# Shaping a minibinder for a DUF2383 domain-containing protein

The target is a DUF2383 domain-containing protein from the Bacteroidota/Chlorobiota group.

Target sequence: MNTAQVRCQKNCKNTCSMLNEALRKETASVQFYEEVLDQCNSPEVRNLFVDMIEQRRAEILIIIQKLNEIHARSQSIDGVIQSFH

Starting binder sequence: NLLKDPSFSKEIKQFVVLSQTVAEYLEQLKKKSLSEEEVENTENFIDWLIEDQLKEFSKKDLKKIEEFNLLEIFKNYTKRMIKEMKKKAKKEEQ

The predicted pose of the binder on its target:
Amino acid sequence: MNTAQVRCQKNCKNTCSMLNEALRKETASVQFYEEVLDQCNSPEVRNLFVDMIEQRRAEILIIIQKLNEIHARSQSIDGVIQSFH
Amino acid sequence: NLLKDPSFSKEIKQFVVLSQTVAEYLEQLKKKSLSEEEVENTENFIDWLIEDQLKEFSKKDLKKIEEFNLLEIFKNYTKRMIKEMKKKAKKEEQ
Repeated sequence: MNTAQVRCQKNCKNTCSMLNEALRKETASVQFYEEVLDQCNSPEVRNLFVDMIEQRRAEILIIIQKLNEIHARSQSIDGVIQSFH
Repeated sequence: NLLKDPSFSKEIKQFVVLSQTVAEYLEQLKKKSLSEEEVENTENFIDWLIEDQLKEFSKKDLKKIEEFNLLEIFKNYTKRMIKEMKKKAKKEEQ
């Protein structure tokens, strides 16, 4: 494991692990709400869960964007280190 | 509807939700002006994210994902989206 990968794995791994766990939990919530929708015929309850799903999906998109940014940052650091050597 | 199939584990249904949300993420990115480097970083990120998520699946679930071509369907969609984003980025940088 080279030096750039070690730094990324230690710092990015902890941050990525926390965000991946958040992503997993939010994805599980959406999956649960969609199961409730499949079983529910009440328009009032269905509208509530549709709104909750939309809110959760928006939060998931934020998490995904942050993960993309963190992943790109670790790749940029690797490129700079390699160019100095 | 894949989310209604009782043979799919909760984990597989969550993978379907994640895949749909990643697709939505890419649709939003397509509307932005990204550089070629940003598009390449996003392509690499998507590959990493899916591999990381698949590590949490049992062998039984991975076999089910393969049986129903869930990963192939997702990868074909993301590949098409990335290709379109690369074309747009080339035009805007030239």

Every gain, loss or neutral effect described here, like every structure, is computed rather than measured.

## The polar rim

Problem 1. Binder Glu56, on helix 2, rests against target Arg24. How does the shortening replacement p.Glu56Asp compare with the starting design?

Solution. Predicted binding is essentially unchanged. Asp56 makes no lasting target contact, suggesting that the contact with Arg24 contributes little. The starting design remains the parent, the best design so far, on which each round builds.

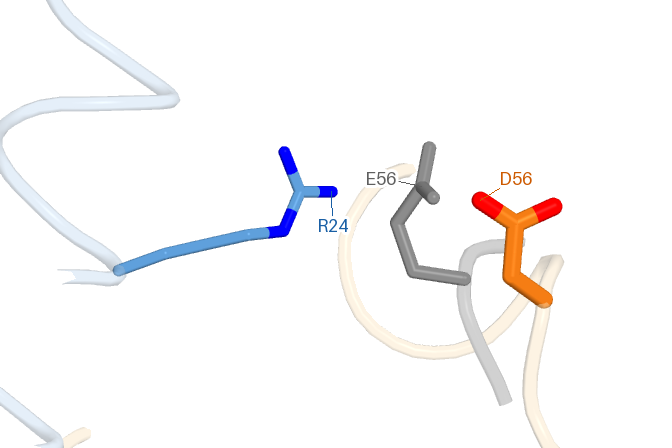
Binder replacement p.Glu56Asp beside target Arg24, with the old side chain gray, the new one orange and the target blue. These views use one predicted model apiece and draw its polar contacts as dashes; the description keeps to bonds found in a majority of the models.

Problem 2. On helix 1, binder Lys13 lies against target Gln31 and forms a salt bridge with Glu35, while binder Leu29 grazes target Gln65 and Asn68. What follows from p.Lys13Gln/p.Leu29Gln?

Solution. Predicted affinity holds level, and the parent stays. Gln13 loses the salt bridge but hydrogen-bonds to target Gln31, which may compensate. Binder Gln29 only brushes target Gln65.

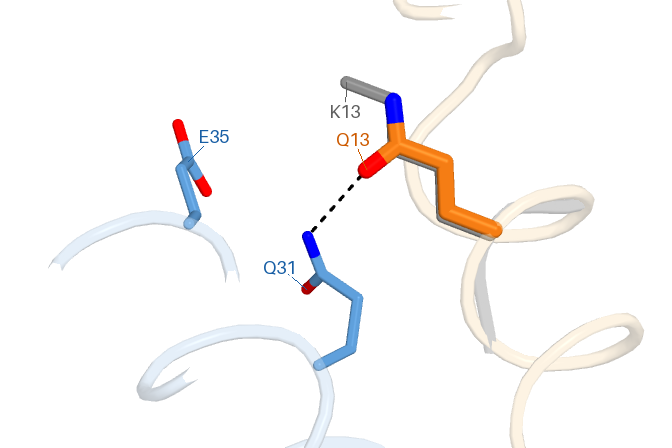
Replacement p.Lys13Gln with target Gln31 and Glu35.

Problem 3. Binder Gln20, on helix 1, scarcely reaches target Arg57, and binder Asn41, on helix 2, meets target Ala72. What does p.Gln20Glu/p.Asn41Gln do?

Solution. This round leaves predicted binding about the same and is not kept. Glu20 forms a salt bridge with target Arg57 but sits near target Glu34, so attraction and repulsion may cancel. Binder Gln41 still meets target Ala72.

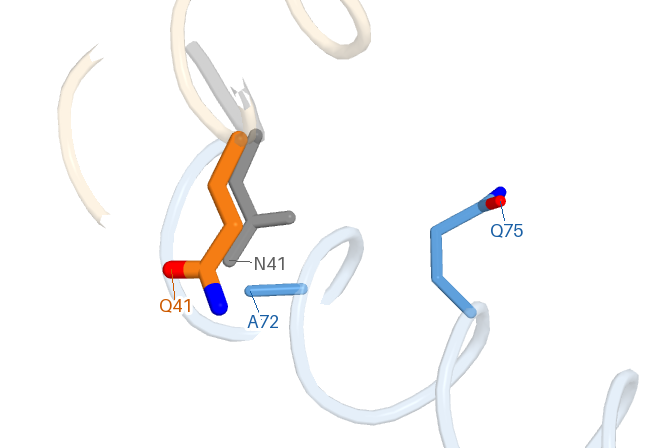
Replacement p.Asn41Gln with target Ala72 and Gln75.

## The patch around target Ile64

Problem 4. Binder Tyr25, on helix 1, lies across target Leu61, Ile64 and Gln65, hydrogen-bonding to Gln65 and Asn68. How does p.Tyr25Thr fare?

Solution. Predicted binding is far weaker, so the parent stands. The binder cannot be placed reliably on the target, leaving its contacts unknown. Threonine is probably too short to cover the nonpolar patch or reach the two amides.

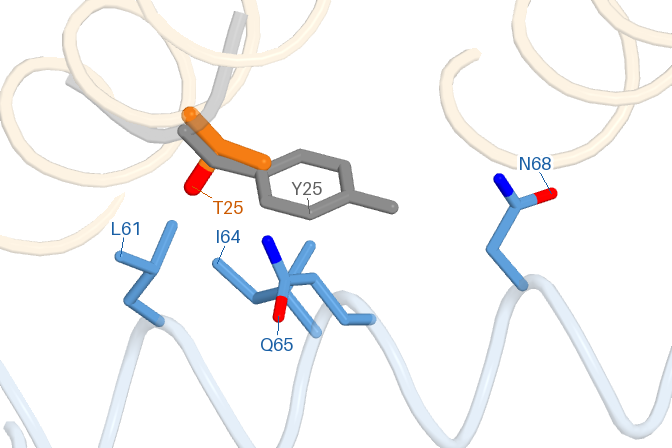
Replacement p.Tyr25Thr with target Leu61, Ile64, Gln65 and Asn68.

Problem 5. Binder Tyr25 spans that same patch, with binder Leu29 at its edge near target Gln65 and Asn68. What comes of p.Tyr25His/p.Leu29Arg?

Solution. Predicted affinity falls sharply, and both replacements are dropped. No dependable bound arrangement emerges. Histidine's smaller, more polar ring may cover target Leu61 and Ile64 poorly, although the new arginine could share the blame.

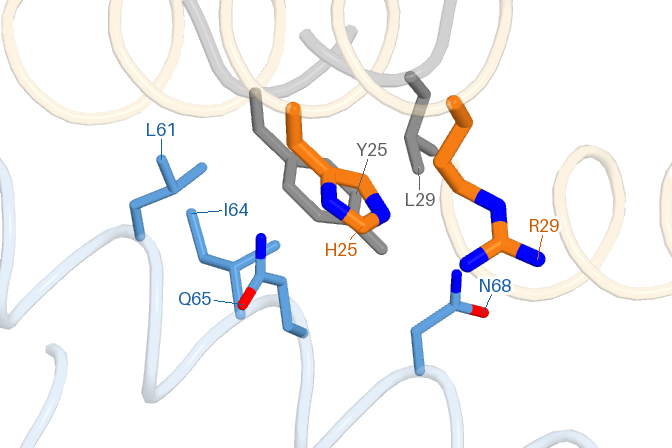
Replacements p.Tyr25His/p.Leu29Arg with target Leu61, Ile64, Gln65 and Asn68.

Problem 6. Binder Leu18, on helix 1, touches target Leu23, and binder Tyr25 hydrogen-bonds to target Gln65 and Asn68. What is the effect of p.Leu18Phe/p.Tyr25Phe?

Solution. The variant is a poorer predicted binder and is set aside. Phe18 still touches target Leu23. Phe25 rests on target Ile64, Gln65 and Asn68 but loses Leu61 and both hydrogen bonds. Among other shifts, binder Thr42 loses its hydrogen bond to target Asn68. The missing tyrosine hydroxyl is a plausible cause, but extra bulk at position 18 cannot be excluded.

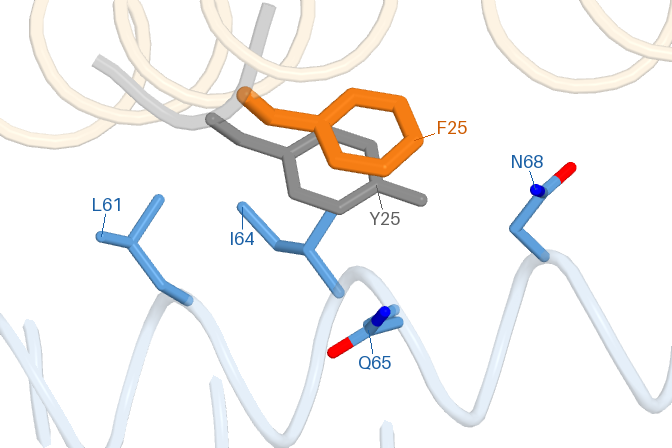
Replacement p.Tyr25Phe with target Leu61, Ile64, Gln65 and Asn68.

Problem 7. Binder Thr21, on helix 1, hydrogen-bonds to target Arg57 and contacts Ile60 and Leu61. Binder Phe68, on helix 3, has no persistent target contact. How does p.Thr21Val/p.Phe68His compare?

Solution. Predicted binding is improved, and this design becomes the parent. Val21 gives up the hydrogen bond and nestles against target Arg57, Ile60, Leu61 and Ile64. Binder Glu24 leaves target Leu61, and binder Tyr25 loses its hydrogen bond to target Gln65. A methyl in place of a hydroxyl may pack better here, but His68 could act through the binder's fold, so neither earns sole credit.

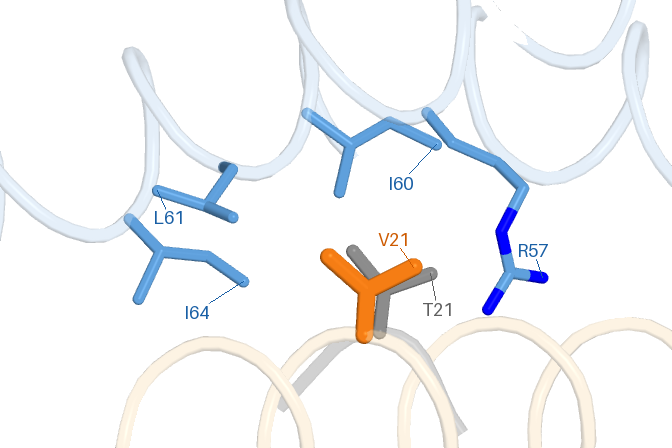
Replacement p.Thr21Val with target Arg57, Ile60, Leu61 and Ile64.

Problem 8. Binder Phe45, on helix 2, sits among target Ile64, Leu67, Asn68 and His71, while binder Lys10, on helix 1, skims target Gln31. What happens with p.Lys10Arg/p.Phe45Trp?

Solution. Predicted binding is greatly reduced, and the parent is retained. The modelled complex is too uncertain to assign contacts. Tryptophan may be too large for the site, though this round does not separate it from Arg10.

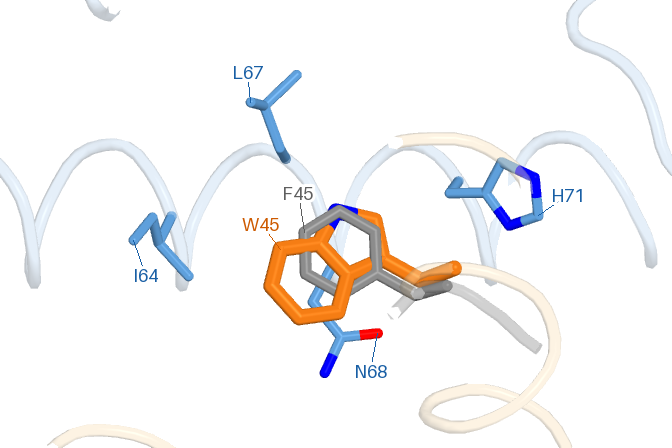
Replacement p.Phe45Trp with target Ile64, Leu67, Asn68 and His71.

Problem 9. Binder Phe45 faces both nonpolar target residues, Ile64 and Leu67, and polar ones, Asn68 and His71. What does p.Phe45His do alone?

Solution. It gives a much poorer predicted binder, which is discarded. His45 keeps all four neighbours and hydrogen-bonds to the backbone of target Asn68, while binder Thr42 loses its bond to that residue. Burying a polar ring against nonpolar side chains probably costs more than the new bond repays.

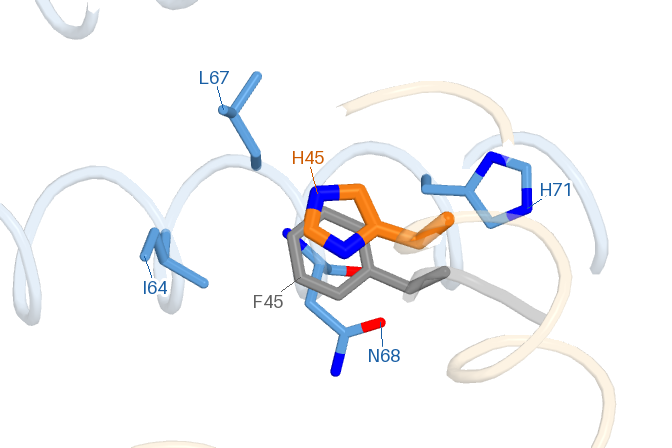
Replacement p.Phe45His with target Ile64, Leu67, Asn68 and His71.

## The target helix from Thr27 to Asp38

Problem 10. Binder Val17, on helix 1, contacts target Thr27, Val30 and Gln31. What results from adding one carbon through p.Val17Ile?

Solution. Predicted affinity rises, and the replacement joins the parent. Ile17 presses against target Val30 and Gln31, though not Thr27 in this model, and binder Trp48 gains contact with target Asn20. The longer nonpolar side chain may fill the space beside target Val30 more snugly.

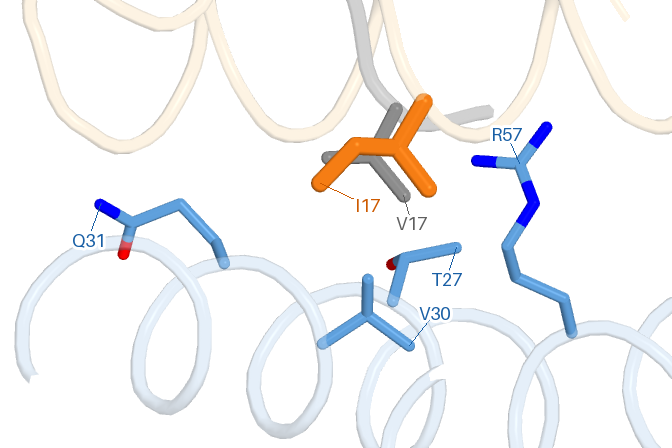
Replacement p.Val17Ile with target Thr27, Val30, Gln31 and Arg57.

Problem 11. In the parent, binder loop residue Lys4 forms a salt bridge with target Asp38. Binder Lys55, on helix 2, has no stable target partner. How does p.Lys4His/p.Lys55Thr perform?

Solution. Predicted binding is about as strong as before, so the parent stays. His4 hydrogen-bonds to target Asp38, and binder Thr55 finds no partner. One polar interaction seems to serve about as well as another here.

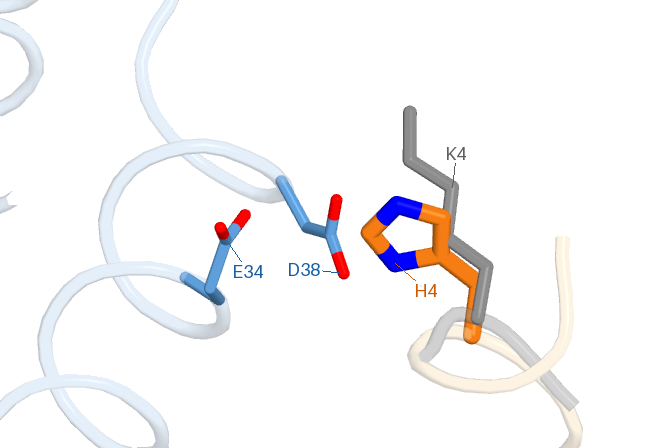
Replacement p.Lys4His with target Glu34 and Asp38.

## The target helix from Arg57 to His71

Problem 12. With Ile17 now in the parent, binder Phe45 still contacts target Ile64, Leu67, Asn68 and His71. What does p.Phe45His do in this setting?

Solution. Predicted binding is weaker, though by less than in round 9, and the replacement is dropped. His45 retains those contacts and hydrogen-bonds to target Asn68, while binder Leu49 reaches target Leu23. Again, a hydrogen bond appears not to make up for losing a nonpolar ring.

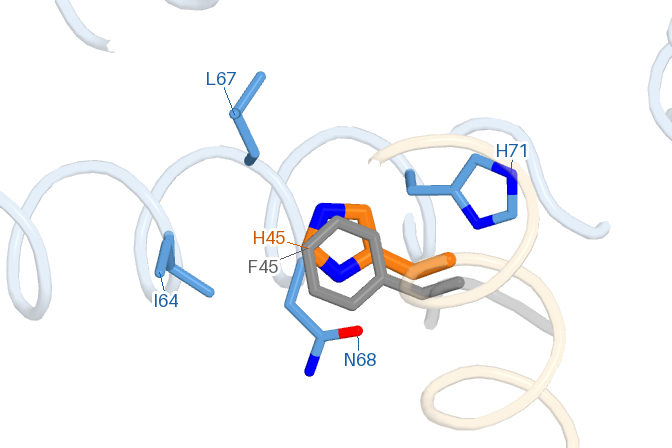
Replacement p.Phe45His among target Ile64, Leu67, Asn68 and His71.

Problem 13. Binder Val21 lies against target Arg57, Ile60, Leu61 and Ile64, whereas binder Lys55 has no regular target contact. What follows from p.Val21Gln/p.Lys55His?

Solution. Predicted affinity hardly moves, and the parent stands. Gln21 contacts target Arg57 and Ile60 and hydrogen-bonds to the arginine's side chain and backbone; binder His55 stays unengaged. Among nearby shifts, binder Tyr25 regains its bond to target Gln65, and binder Glu24 loses a salt bridge to target Arg57. New hydrogen bonds may offset lost contacts, so position 21 need not be strictly nonpolar.

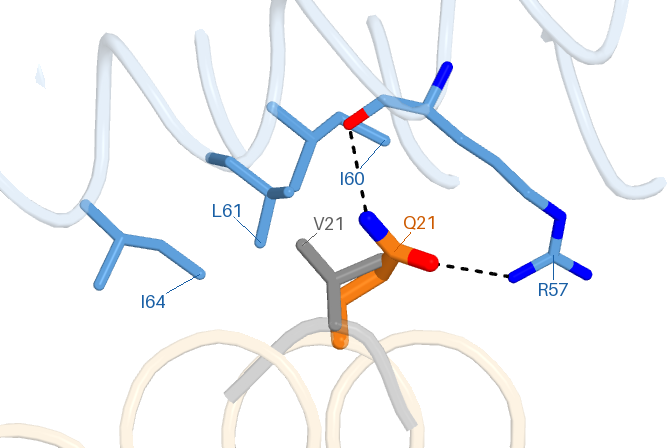
Replacement p.Val21Gln with target Arg57, Ile60, Leu61 and Ile64.

Problem 14. Binder Phe45 is framed by target Ile64, Leu67, Asn68 and His71, and binder Lys55 lacks a target partner. How does p.Phe45Trp/p.Lys55Tyr fare?

Solution. Predicted affinity falls steeply, and neither replacement is kept. Trp45 touches the same four residues and Tyr55 none consistently, so the contacts do not explain the loss. Both designs with Trp45 do badly, which suggests a poor fit, although neither tests it alone.

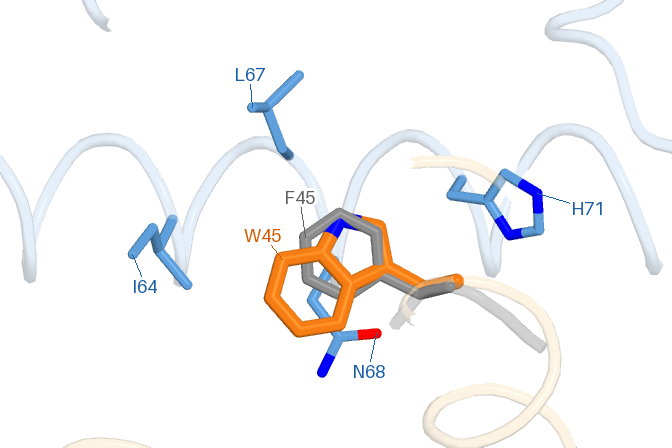
Replacement p.Phe45Trp among target Ile64, Leu67, Asn68 and His71.

Problem 15. Binder Phe45 occupies that same site, and binder Glu56 now only grazes target Arg24. What is the effect of p.Phe45Tyr/p.Glu56Pro?

Solution. Predicted binding is reduced, leaving the parent in place. Tyr45 loses target Ile64, binder Trp48 loses target His71, and binder Pro56 still grazes target Arg24. The added hydroxyl may displace the ring, or proline may disturb helix 2; this round cannot distinguish the two.

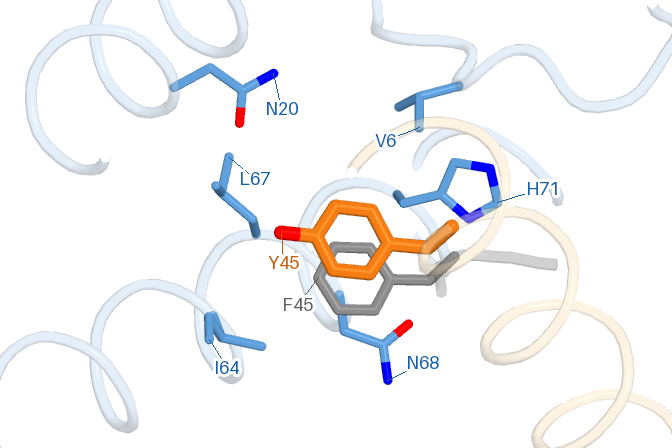
Replacement p.Phe45Tyr with target residues including Ile64, Leu67, Asn68 and His71.

## The flanks of the binding face

Problem 16. Binder Lys55 makes no sustained contact with the target. What does p.Lys55Asn do by itself?

Solution. Predicted binding is effectively unchanged, and the parent stays. Asn55 also goes without a partner, and binder Trp48 loses target Asn20 at no evident cost. This tolerance makes position 55 the less likely culprit in round 14.

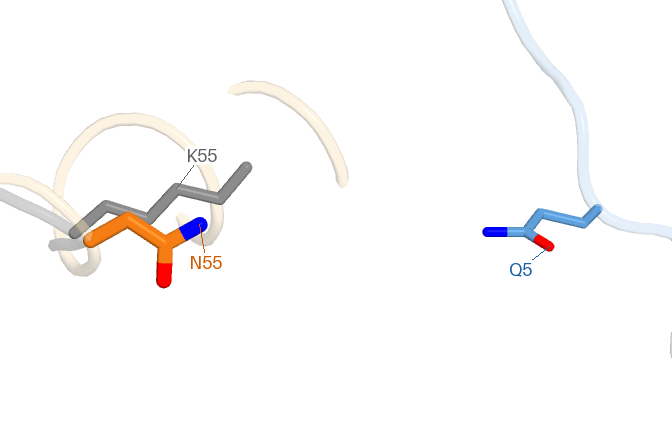
Replacement p.Lys55Asn with target Gln5.

Problem 17. Binder Glu51, on helix 2, has no lasting target contact either. What comes of removing its side chain through p.Glu51Gly?

Solution. Predicted affinity stays much the same, and the replacement is not carried forward. Gly51 remains unengaged, binder Lys4 loses its salt bridge to target Asp38, and binder Trp48 leaves target Asn20. Glycine often destabilizes helices, but no clear penalty appears here.

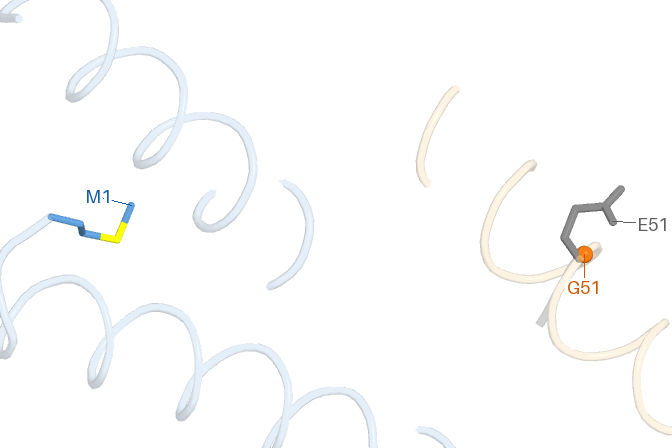
Replacement p.Glu51Gly with target Met1.

Problem 18. Binder Val22, on helix 1, lightly brushes target Ile64. How does p.Val22Thr, similar in shape but more polar, compare?

Solution. It yields a better predicted binder, which becomes the parent. Thr22 still only brushes target Ile64, so the contacts do not account for the gain.

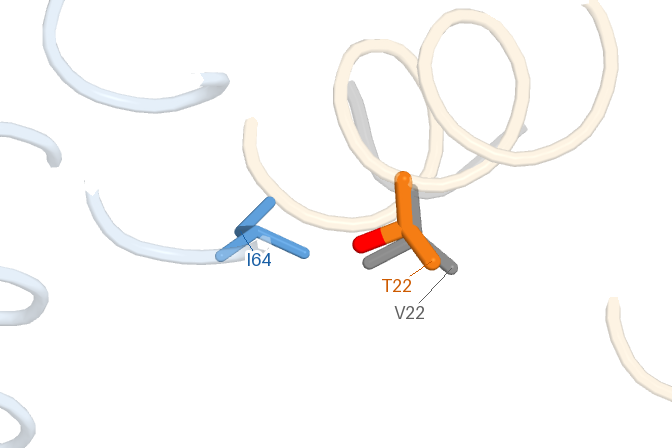
Replacement p.Val22Thr with target Ile64.

## The whole interface

The best design carries p.Val17Ile/p.Thr21Val/p.Val22Thr/p.Phe68His. Its predicted binding is far stronger than the starting design's, and its interface is modelled with confidence.

Final binder sequence: NLLKDPSFSKEIKQFVILSQVTAEYLEQLKKKSLSEEEVENTENFIDWLIEDQLKEFSKKDLKKIEEHNLLEIFKNYTKRMIKEMKKKAKKEEQ

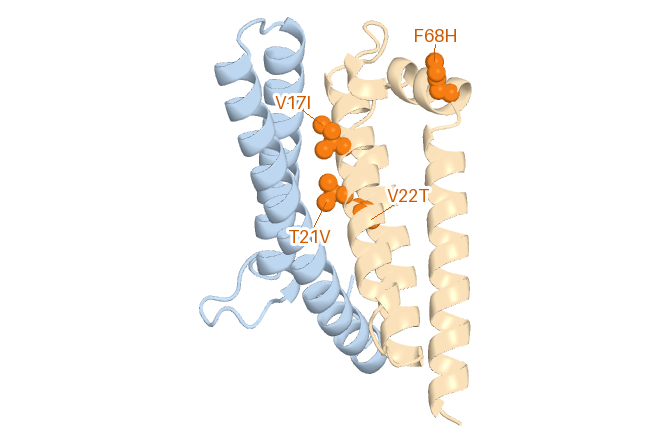
The final complex, with the target pale blue, the binder pale orange and side chains that differ from the start as orange spheres.

The predictions favor two aromatic anchors on the binder: Tyr25, covering target Leu61 and Ile64 while hydrogen-bonding to Asn68, and Phe45, fitting against target Ile64, Leu67, Asn68 and His71. They prefer isoleucine to valine at binder position 17, beside target Val30, and threonine to valine at 22, for unclear reasons. Binder position 21 accepts valine that packs or glutamine that bonds to target Arg57, although valine's predicted gain comes paired with binder His68.

Binder positions 4, 13, 20, 41, 55 and 56 tolerate the polar exchanges tried, without predicted benefit. The predictions argue most directly against threonine at 25 and histidine at 45. On the less certain evidence of paired replacements, they also discourage histidine or phenylalanine at 25 and tryptophan or tyrosine at 45.